# Antibody variants against a HEPN domain-containing protein

The target was a HEPN domain-containing protein. Its site was a largely helical surface, rich in acidic residues, together with adjoining loops.

Target sequence: MKIDELSLSYLKKAQVRFKALSFYKDNEAYSDVVREAQELVELLLKAVLRAIGVEVPKVHDVSRTLEKHRPLLPLALAESLDDIKKISKRLRKERELSFYGAEDFIPTEEYSLEDAELAINDAEFVLKAVQTVFKRH

Starting antibody Fv: VH: EVQLVQSGAEVKKPGSSVKVSCKASGGTFSFKRLSWVRQAPGQGLEWMGGIIRFFDLTNYAQKFQGRVTITADESTSTAYMELSSLRSEDTAVYYCARREDTKKIFRESWGQGTLVTVSS VL: NFMLTQPHSVSESPGKTVTISCTRSSGSIGSYSVYWYQQRPGSAPTTVIYRDKKRASGVPDRFSGSIDSSSNSASLTISGLKTEDEADYYCQSYSYPGYIKVFGGGTKLTVL

Here is the predicted structure of the unmutated complex.
Amino acid sequence: MKIDELSLSYLKKAQVRFKALSFYKDNEAYSDVVREAQELVELLLKAVLRAIGVEVPKVHDVSRTLEKHRPLLPLALAESLDDIKKISKRLRKERELSFYGAEDFIPTEEYSLEDAELAINDAEFVLKAVQTVFKRH
Amino acid sequence: EVQLVQSGAEVKKPGSSVKVSCKASGGTFSFKRLSWVRQAPGQGLEWMGGIIRFFDLTNYAQKFQGRVTITADESTSTAYMELSSLRSEDTAVYYCARREDTKKIFRESWGQGTLVTVSS
Amino acid sequence: NFMLTQPHSVSESPGKTVTISCTRSSGSIGSYSVYWYQQRPGSAPTTVIYRDKKRASGVPDRFSGSIDSSSNSASLTISGLKTEDEADYYCQSYSYPGYIKVFGGGTKLTVL
Repeated sequence: MKIDELSLSYLKKAQVRFKALSFYKDNEAYSDVVREAQELVELLLKAVLRAIGVEVPKVHDVSRTLEKHRPLLPLALAESLDDIKKISKRLRKERELSFYGAEDFIPTEEYSLEDAELAINDAEFVLKAVQTVFKRH
Repeated sequence: EVQLVQSGAEVKKPGSSVKVSCKASGGTFSFKRLSWVRQAPGQGLEWMGGIIRFFDLTNYAQKFQGRVTITADESTSTAYMELSSLRSEDTAVYYCARREDTKKIFRESWGQGTLVTVSS
Repeated sequence: NFMLTQPHSVSESPGKTVTISCTRSSGSIGSYSVYWYQQRPGSAPTTVIYRDKKRASGVPDRFSGSIDSSSNSASLTISGLKTEDEADYYCQSYSYPGYIKVFGGGTKLTVL
């Protein structure tokens, strides 16, 4: 697969955003950690779609499009795809489902440290998996 | 504050199943961050699984994957842990526990424990 | 999976200080919050330390928690030891992937 400047730009942006997650956590901005982790995972998956030459959908959860194109993925990434889909689904619900109001969701001040730690580790798992696609020669 | 009250002790035969209940009482109820932890006689604490906040998703410790099912019924304010294919080494006290660890508050509540004895 | 290794038992005299270690076998101890529990015989565990160092409500300030990155460990320190501190103590952290809680093996504290 050809890696172009746009796919590398998505990856670089995601890497910078990943570094910021611990700053938000340390300042008890736990809702921001979860939101930023979702956006970072979205950028990572868009970088992969761009790299395999697939049209990037305009939705927040691109993991369904990745599943459709599983045969085009590097083996290491394809082996992680089920976990990546679970992560993307877990992180996405704040945007597509209006989850806060529909499920009696607690206001943003009730996000926990555990929520933030889970989100950071989810983002790291996806980042490491996607980086294998972009390894330099 | 919410109190967690568990079902009573049970004696089971090997190969059977047990379903332990954990009822929240005394106020507003939420199964957020509920875990099940067991302790065999004279042994340490062992996490079995828990309910994830955003979906009806549960995480299970690898050891129990395929034998444990954790569910909740919001209408009765009750969570359940079902362990199947019981063996003698499943003899333990089973606890439910709920943690709340936010910017505003830390609170962690444990049920009183349920002794499950598996004997041949 | 990783392990949280604690000494099986520690003992010390009233008024002295004891430290209970909790060593993580893989991954960084600093990546996840560490929690400490006290358990007396016949009772459910109770939280004494959360987020590495913070005392839970009602826990005396002679209980403290710490992290040592160089040994990849957490520690619970009890100063001014009292006979009522005699209990089992557990550390807890997290495994990834799966986001699984993991307890240390537990330490029996005897106050002689």

None of these antibodies was made or assayed; all structures and binding effects were computed. Numbering is sequential along each chain.

## 1. Light-chain Y96→F

With Y96→F, engagement with the target was predicted to be impaired. The tyrosine had rested against target N121, D122 and F125, hydrogen bonding to D122 and the N121 backbone. Loss of its hydroxyl may explain the result, but the variant could not be placed reliably.

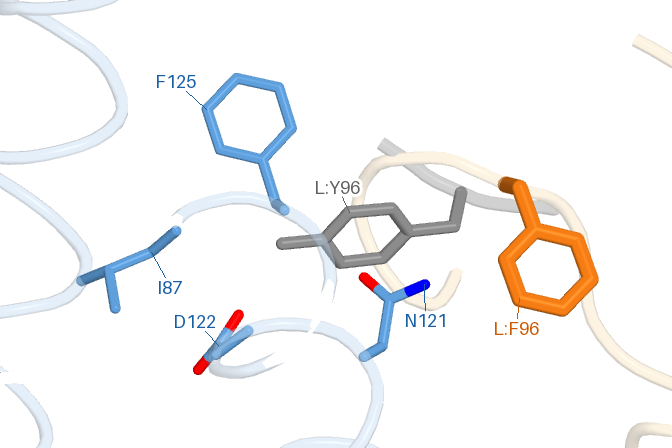
Light-chain Y96→F near target N121, D122 and F125, with the old side chain gray, the new one orange and target residues blue. Throughout, dashed lines are the polar contacts of just the one model drawn; the text goes by what most predictions agree on, which may be fewer bonds.

## 2. Light-chain R51→M

The R51→M substitution was neutral for predicted affinity and was not kept. Methionine retained contact with target L113 but lost arginine's salt bridge to E28 and hydrogen bond to Y30. New hydrogen bonds elsewhere, to target E28 and E114, may have compensated.

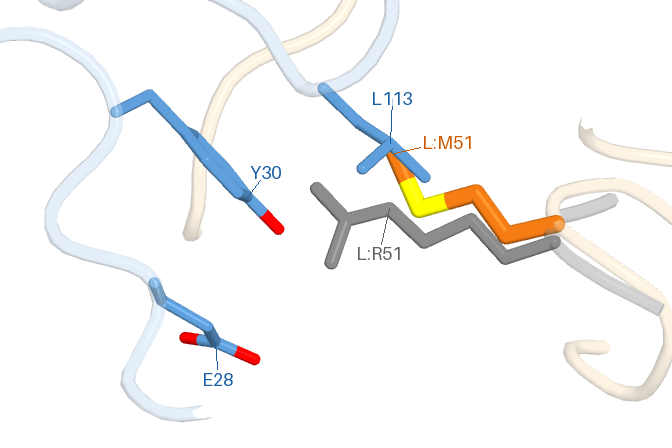
Light-chain R51→M beside target E28, Y30 and L113.

## 3. Heavy-chain F54→T

Modelled binding improved after F54→T, and the edit was kept. Threonine preserved contact with target Y111 and added a hydrogen bond to D115, which phenylalanine could not offer. Neighbouring heavy-chain F55 gained contacts with target V34, L91 and D115, perhaps because the smaller residue let the loop settle closer.

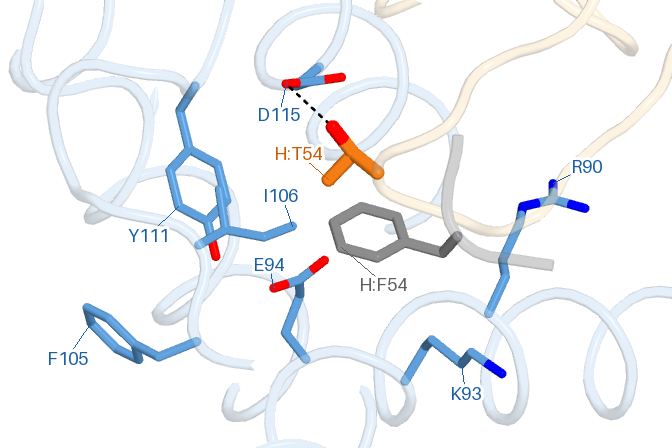
Heavy-chain F54→T near target I106, Y111 and D115.

## 4. Heavy-chain R33→H

With R33→H, engagement was predicted to be enhanced, and the edit was carried forward. Histidine still touched target E114 and hydrogen bonded to S112, while salt bridges to E114 and D115 gave way to a hydrogen bond with D115. A compact polar residue apparently fitted better, although a new salt bridge between heavy-chain K104 and target E110 may have contributed.

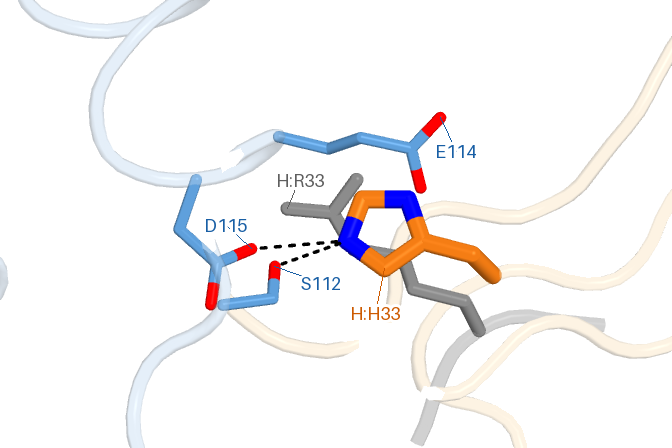
Heavy-chain R33→H beside target S112, E114 and D115.

## 5. Heavy-chain K32→Y / light-chain Y96→N

The K32→Y/Y96→N pair enhanced predicted affinity, and both edits joined the best design so far. Heavy-chain Y32 only grazed target E110, whose backbone the lysine had hydrogen bonded. Light-chain N96 traded aromatic packing and a bond to target D122 for hydrogen bonds to N121 and E124, while the light-chain S95 backbone also engaged target N121. This step alone could not apportion the credit.

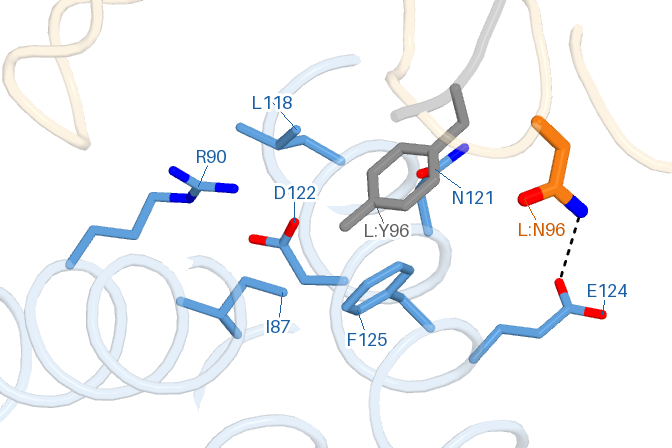
Light-chain Y96→N near target N121, D122, E124 and F125.

## 6. Light-chain G98→T

Computed binding deteriorated after G98→T. The backbone hydrogen bond from glycine to target N121 disappeared, as did that from light-chain S95. A branched side chain probably disfavored the loop shape that presented both backbones to the target.

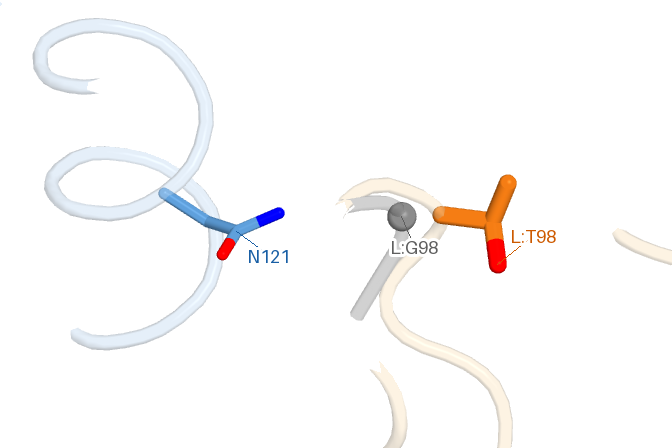
Light-chain G98→T beside target N121.

## 7. Heavy-chain F55→D/L57→F

With F55→D/L57→F, engagement was expected to be preserved, and neither edit was kept. Aspartate gave up phenylalanine's contacts, including hydrophobic target V34, L91 and L118. The new F57 lay against target K89, R90 and K93, whereas leucine had touched R90 and L118. New salt bridges from heavy-chain R53 to target E94 and D115 possibly offset the losses.

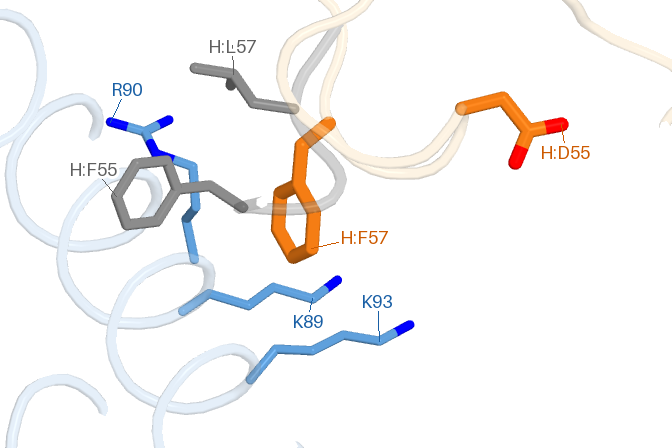
Heavy-chain F55→D/L57→F near target K89, R90 and K93, with the old binder overlaid on the new pose.

## 8. Heavy-chain K103→G

The K103→G substitution greatly reduced predicted affinity. Lysine had rested against target E28, which glycine scarcely reached, and heavy-chain T102 lost contact with target E110 and Y111. Glycine may have both removed a surface suited to the acidic neighbour and loosened CDR-H3.

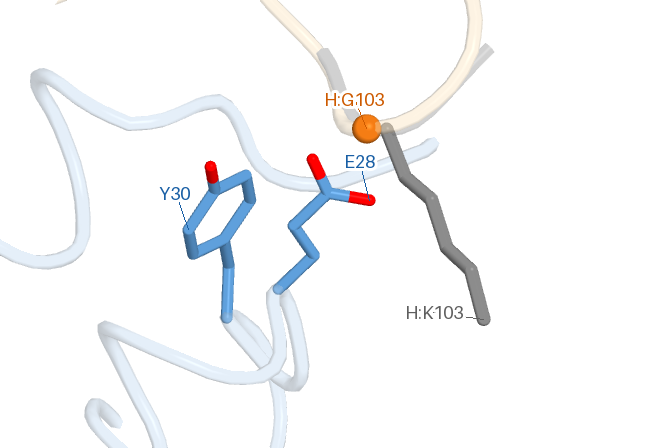
Heavy-chain K103→G beside target E28 and Y30.

## 9. Light-chain S33→N

Modelled binding deteriorated sharply after S33→N. Serine had hydrogen bonded to target E117 through both backbone and side chain. Asparagine may have been too large for this arrangement, but no dependable structure was available to check.

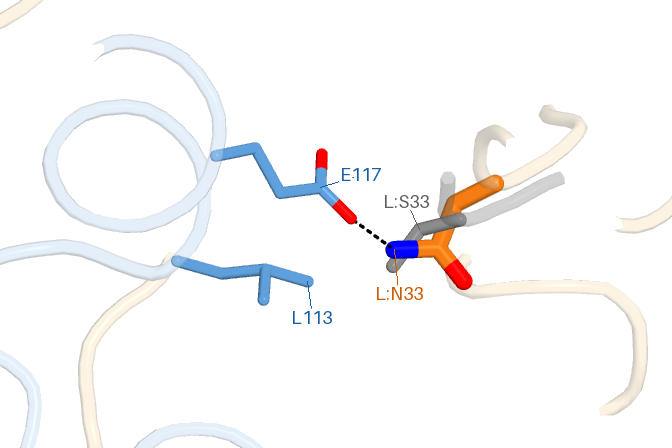
Light-chain S33→N near target L113 and E117.

## 10. Heavy-chain D101→E

With D101→E, engagement was predicted to be severely impaired. Aspartate had sat against target L113, their backbones joined by a hydrogen bond. The variant's placement was uncertain, so crowding or repulsion of the longer acid near target E114 remained conjecture.

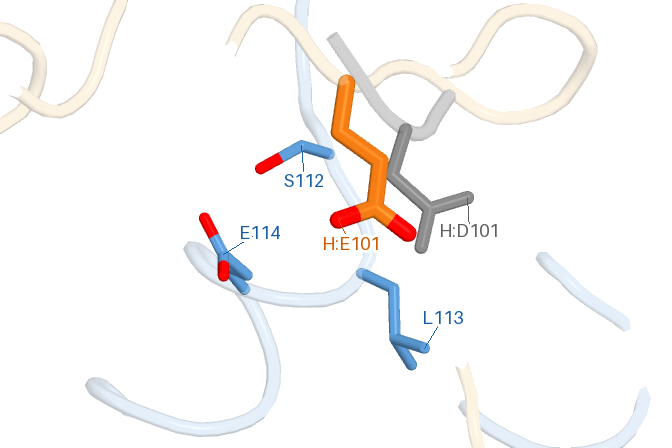
Heavy-chain D101→E near target S112, L113 and E114.

## 11. Light-chain R51→N

The R51→N substitution greatly reduced computed affinity. Asparagine touched target L113 but lost the bonds to E28 and Y30, and heavy-chain T102 lost its contacts with target E110, Y111 and S112. Methionine had shed the same bonds without penalty in an earlier background, suggesting that side-chain length or nonpolar bulk mattered more than charge.

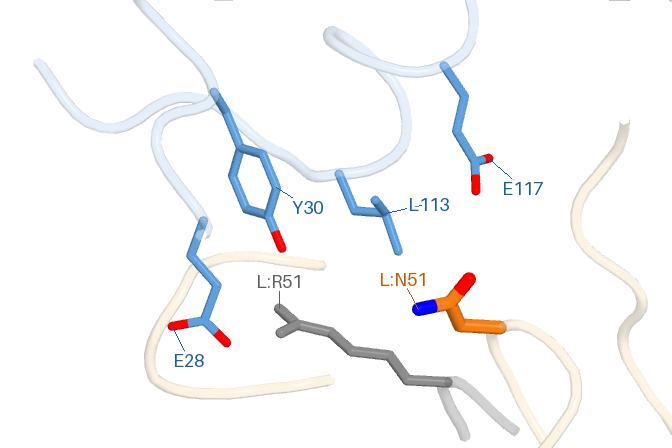
Light-chain R51→N near target E28, Y30 and L113.

## 12. Light-chain Y99→R

Predicted binding deteriorated markedly after Y99→R. Tyrosine had stretched along target E114, E117, L118 and N121, hydrogen bonding to E117. Arginine retained L118 and formed a salt bridge with target D122, but approached positively charged R90. That repulsion and the lost ring contacts probably outweighed the new bridge.

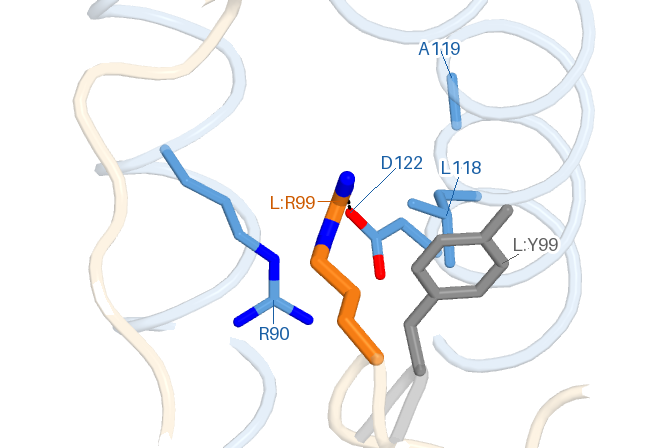
Light-chain Y99→R near target R90, L118 and D122, with the old binder overlaid on the new pose.

## 13. Light-chain R51→Y/K54→N

With R51→Y/K54→N, engagement was predicted to be preserved, and the pair was not retained. Tyrosine lost the bonds to target E28 and Y30 but lay against L113 and E114; light-chain position 54 made no lasting contact in either form. This fitted a need for bulk at position 51, although the pose shifted and heavy-chain K104 formed its own salt bridge to target E28.

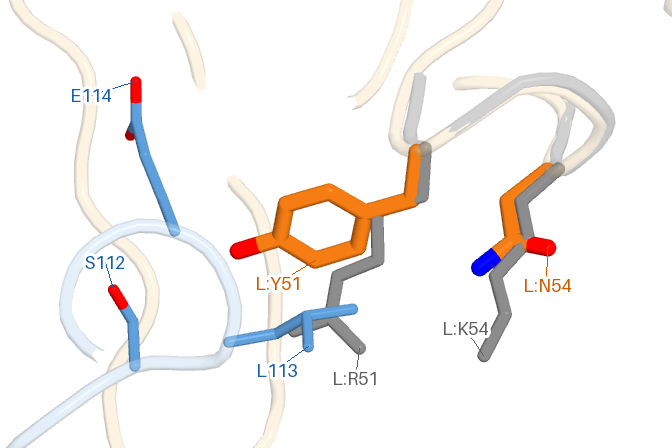
Light-chain R51→Y/K54→N near target S112, L113 and E114, with the old binder overlaid on the new pose.

## 14. Heavy-chain H33→R

The H33→R substitution reduced predicted affinity, in agreement with step 4. Arginine restored the salt bridges to target E114 and D115, but heavy-chain T54 and T102 lost contact with target I106 and Y111, respectively. The longer side chain may have gained its charge pairs at the expense of nearby packing.

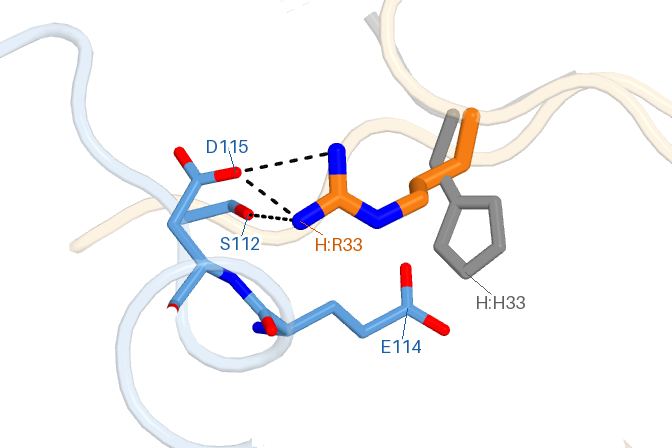
Heavy-chain H33→R beside target S112, E114 and D115.

## 15. Light-chain Y32→A

Computed binding deteriorated greatly after Y32→A. Tyrosine had covered target E117 and N121 and hydrogen bonded to the latter, whereas alanine merely brushed E117. Light-chain S95, N96 and G98 also lost hydrogen bonds, suggesting that the ring had helped position CDR-L3.

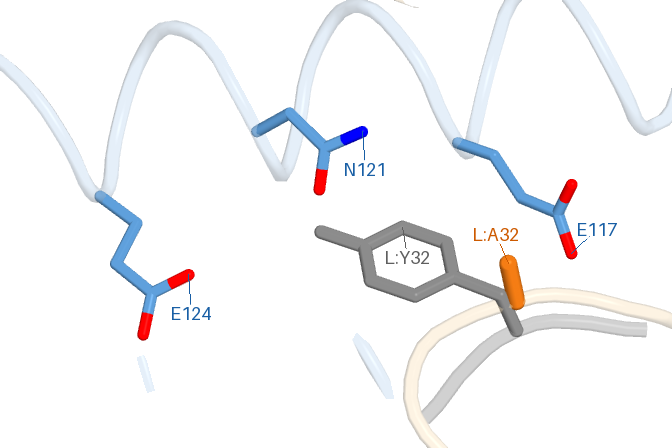
Light-chain Y32→A near target E117, N121 and E124.

## 16. Light-chain Y32→N/Y99→H

With Y32→N/Y99→H, engagement was expected to be impaired. Asparagine kept a hydrogen bond to target N121 without tyrosine's packing. Histidine still touched target E117 and L118 but lost the E117 hydrogen bond and the E114 and N121 contacts. The CDR-L3 bonds lost in step 15 again disappeared, though neither edit could be singled out.

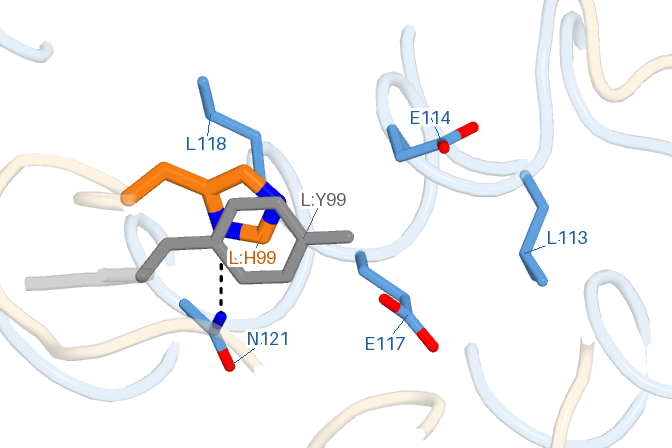
Light-chain Y99→H near target E114, E117, L118 and N121.

## 17. Light-chain N96→Y

The N96→Y substitution reduced modelled affinity. Tyrosine regained packing against target N121, D122 and F125 and bonded to the N121 backbone, but lacked asparagine's bond to E124. Light-chain S95 and Y99 also lost hydrogen bonds. This reversal isolated a benefit from N96, probably because the small amide better suited the surrounding polar network.

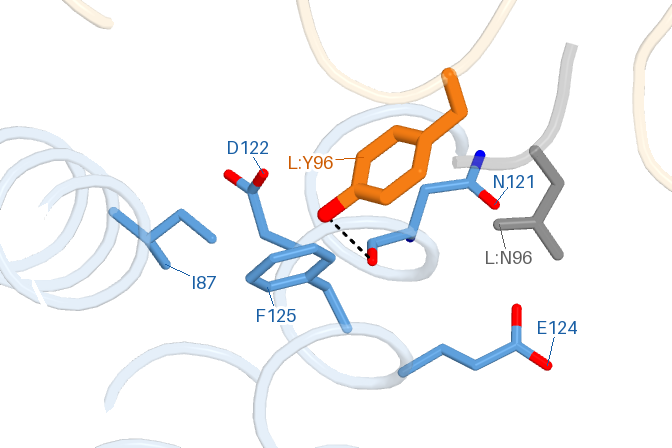
Light-chain N96→Y near target N121, D122, E124 and F125.

## The best design and what the predictions favored

Best design: VH: EVQLVQSGAEVKKPGSSVKVSCKASGGTFSFYHLSWVRQAPGQGLEWMGGIIRTFDLTNYAQKFQGRVTITADESTSTAYMELSSLRSEDTAVYYCARREDTKKIFRESWGQGTLVTVSS VL: NFMLTQPHSVSESPGKTVTISCTRSSGSIGSYSVYWYQQRPGSAPTTVIYRDKKRASGVPDRFSGSIDSSSNSASLTISGLKTEDEADYYCQSYSNPGYIKVFGGGTKLTVL

This design carried heavy-chain K32→Y/R33→H/F54→T and light-chain Y96→N, and its predicted binding was far better than that of the start. The contribution of K32→Y was never isolated.

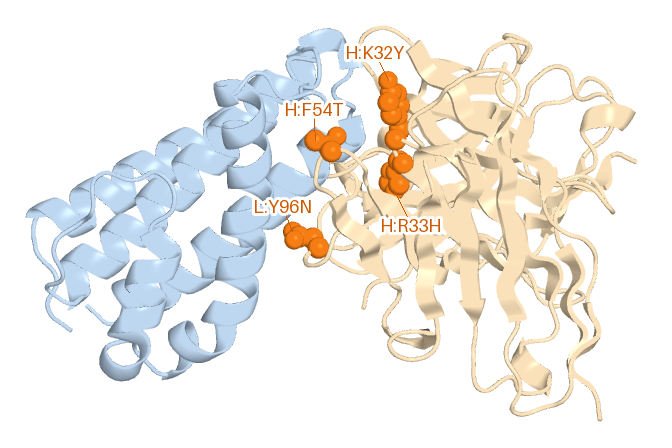
The final complex, with the target pale blue, the binder pale orange and side chains differing from the start as orange spheres.

Along the target helix bearing E117, L118 and N121, the predictions favored tyrosines at light-chain positions 32 and 99, combining broad packing with hydrogen bonds. Around them, they favored small residues: light-chain S33, N96 and G98. Light-chain position 51, against target L113, accepted arginine, methionine or, in a paired edit, tyrosine, but not the shorter asparagine.

On the heavy chain, they favored compact polar H33 and T54 near target E114 and D115, with D101 against target L113 and K103 against target E28. They disfavored enlarging light-chain S33, light-chain G98 or heavy-chain D101, and stripping the side chain from light-chain Y32 or heavy-chain K103. Despite the acidic site, arginine at heavy-chain 33 or light-chain 99 lowered predicted affinity, so close fit appeared to count for more than added salt bridges.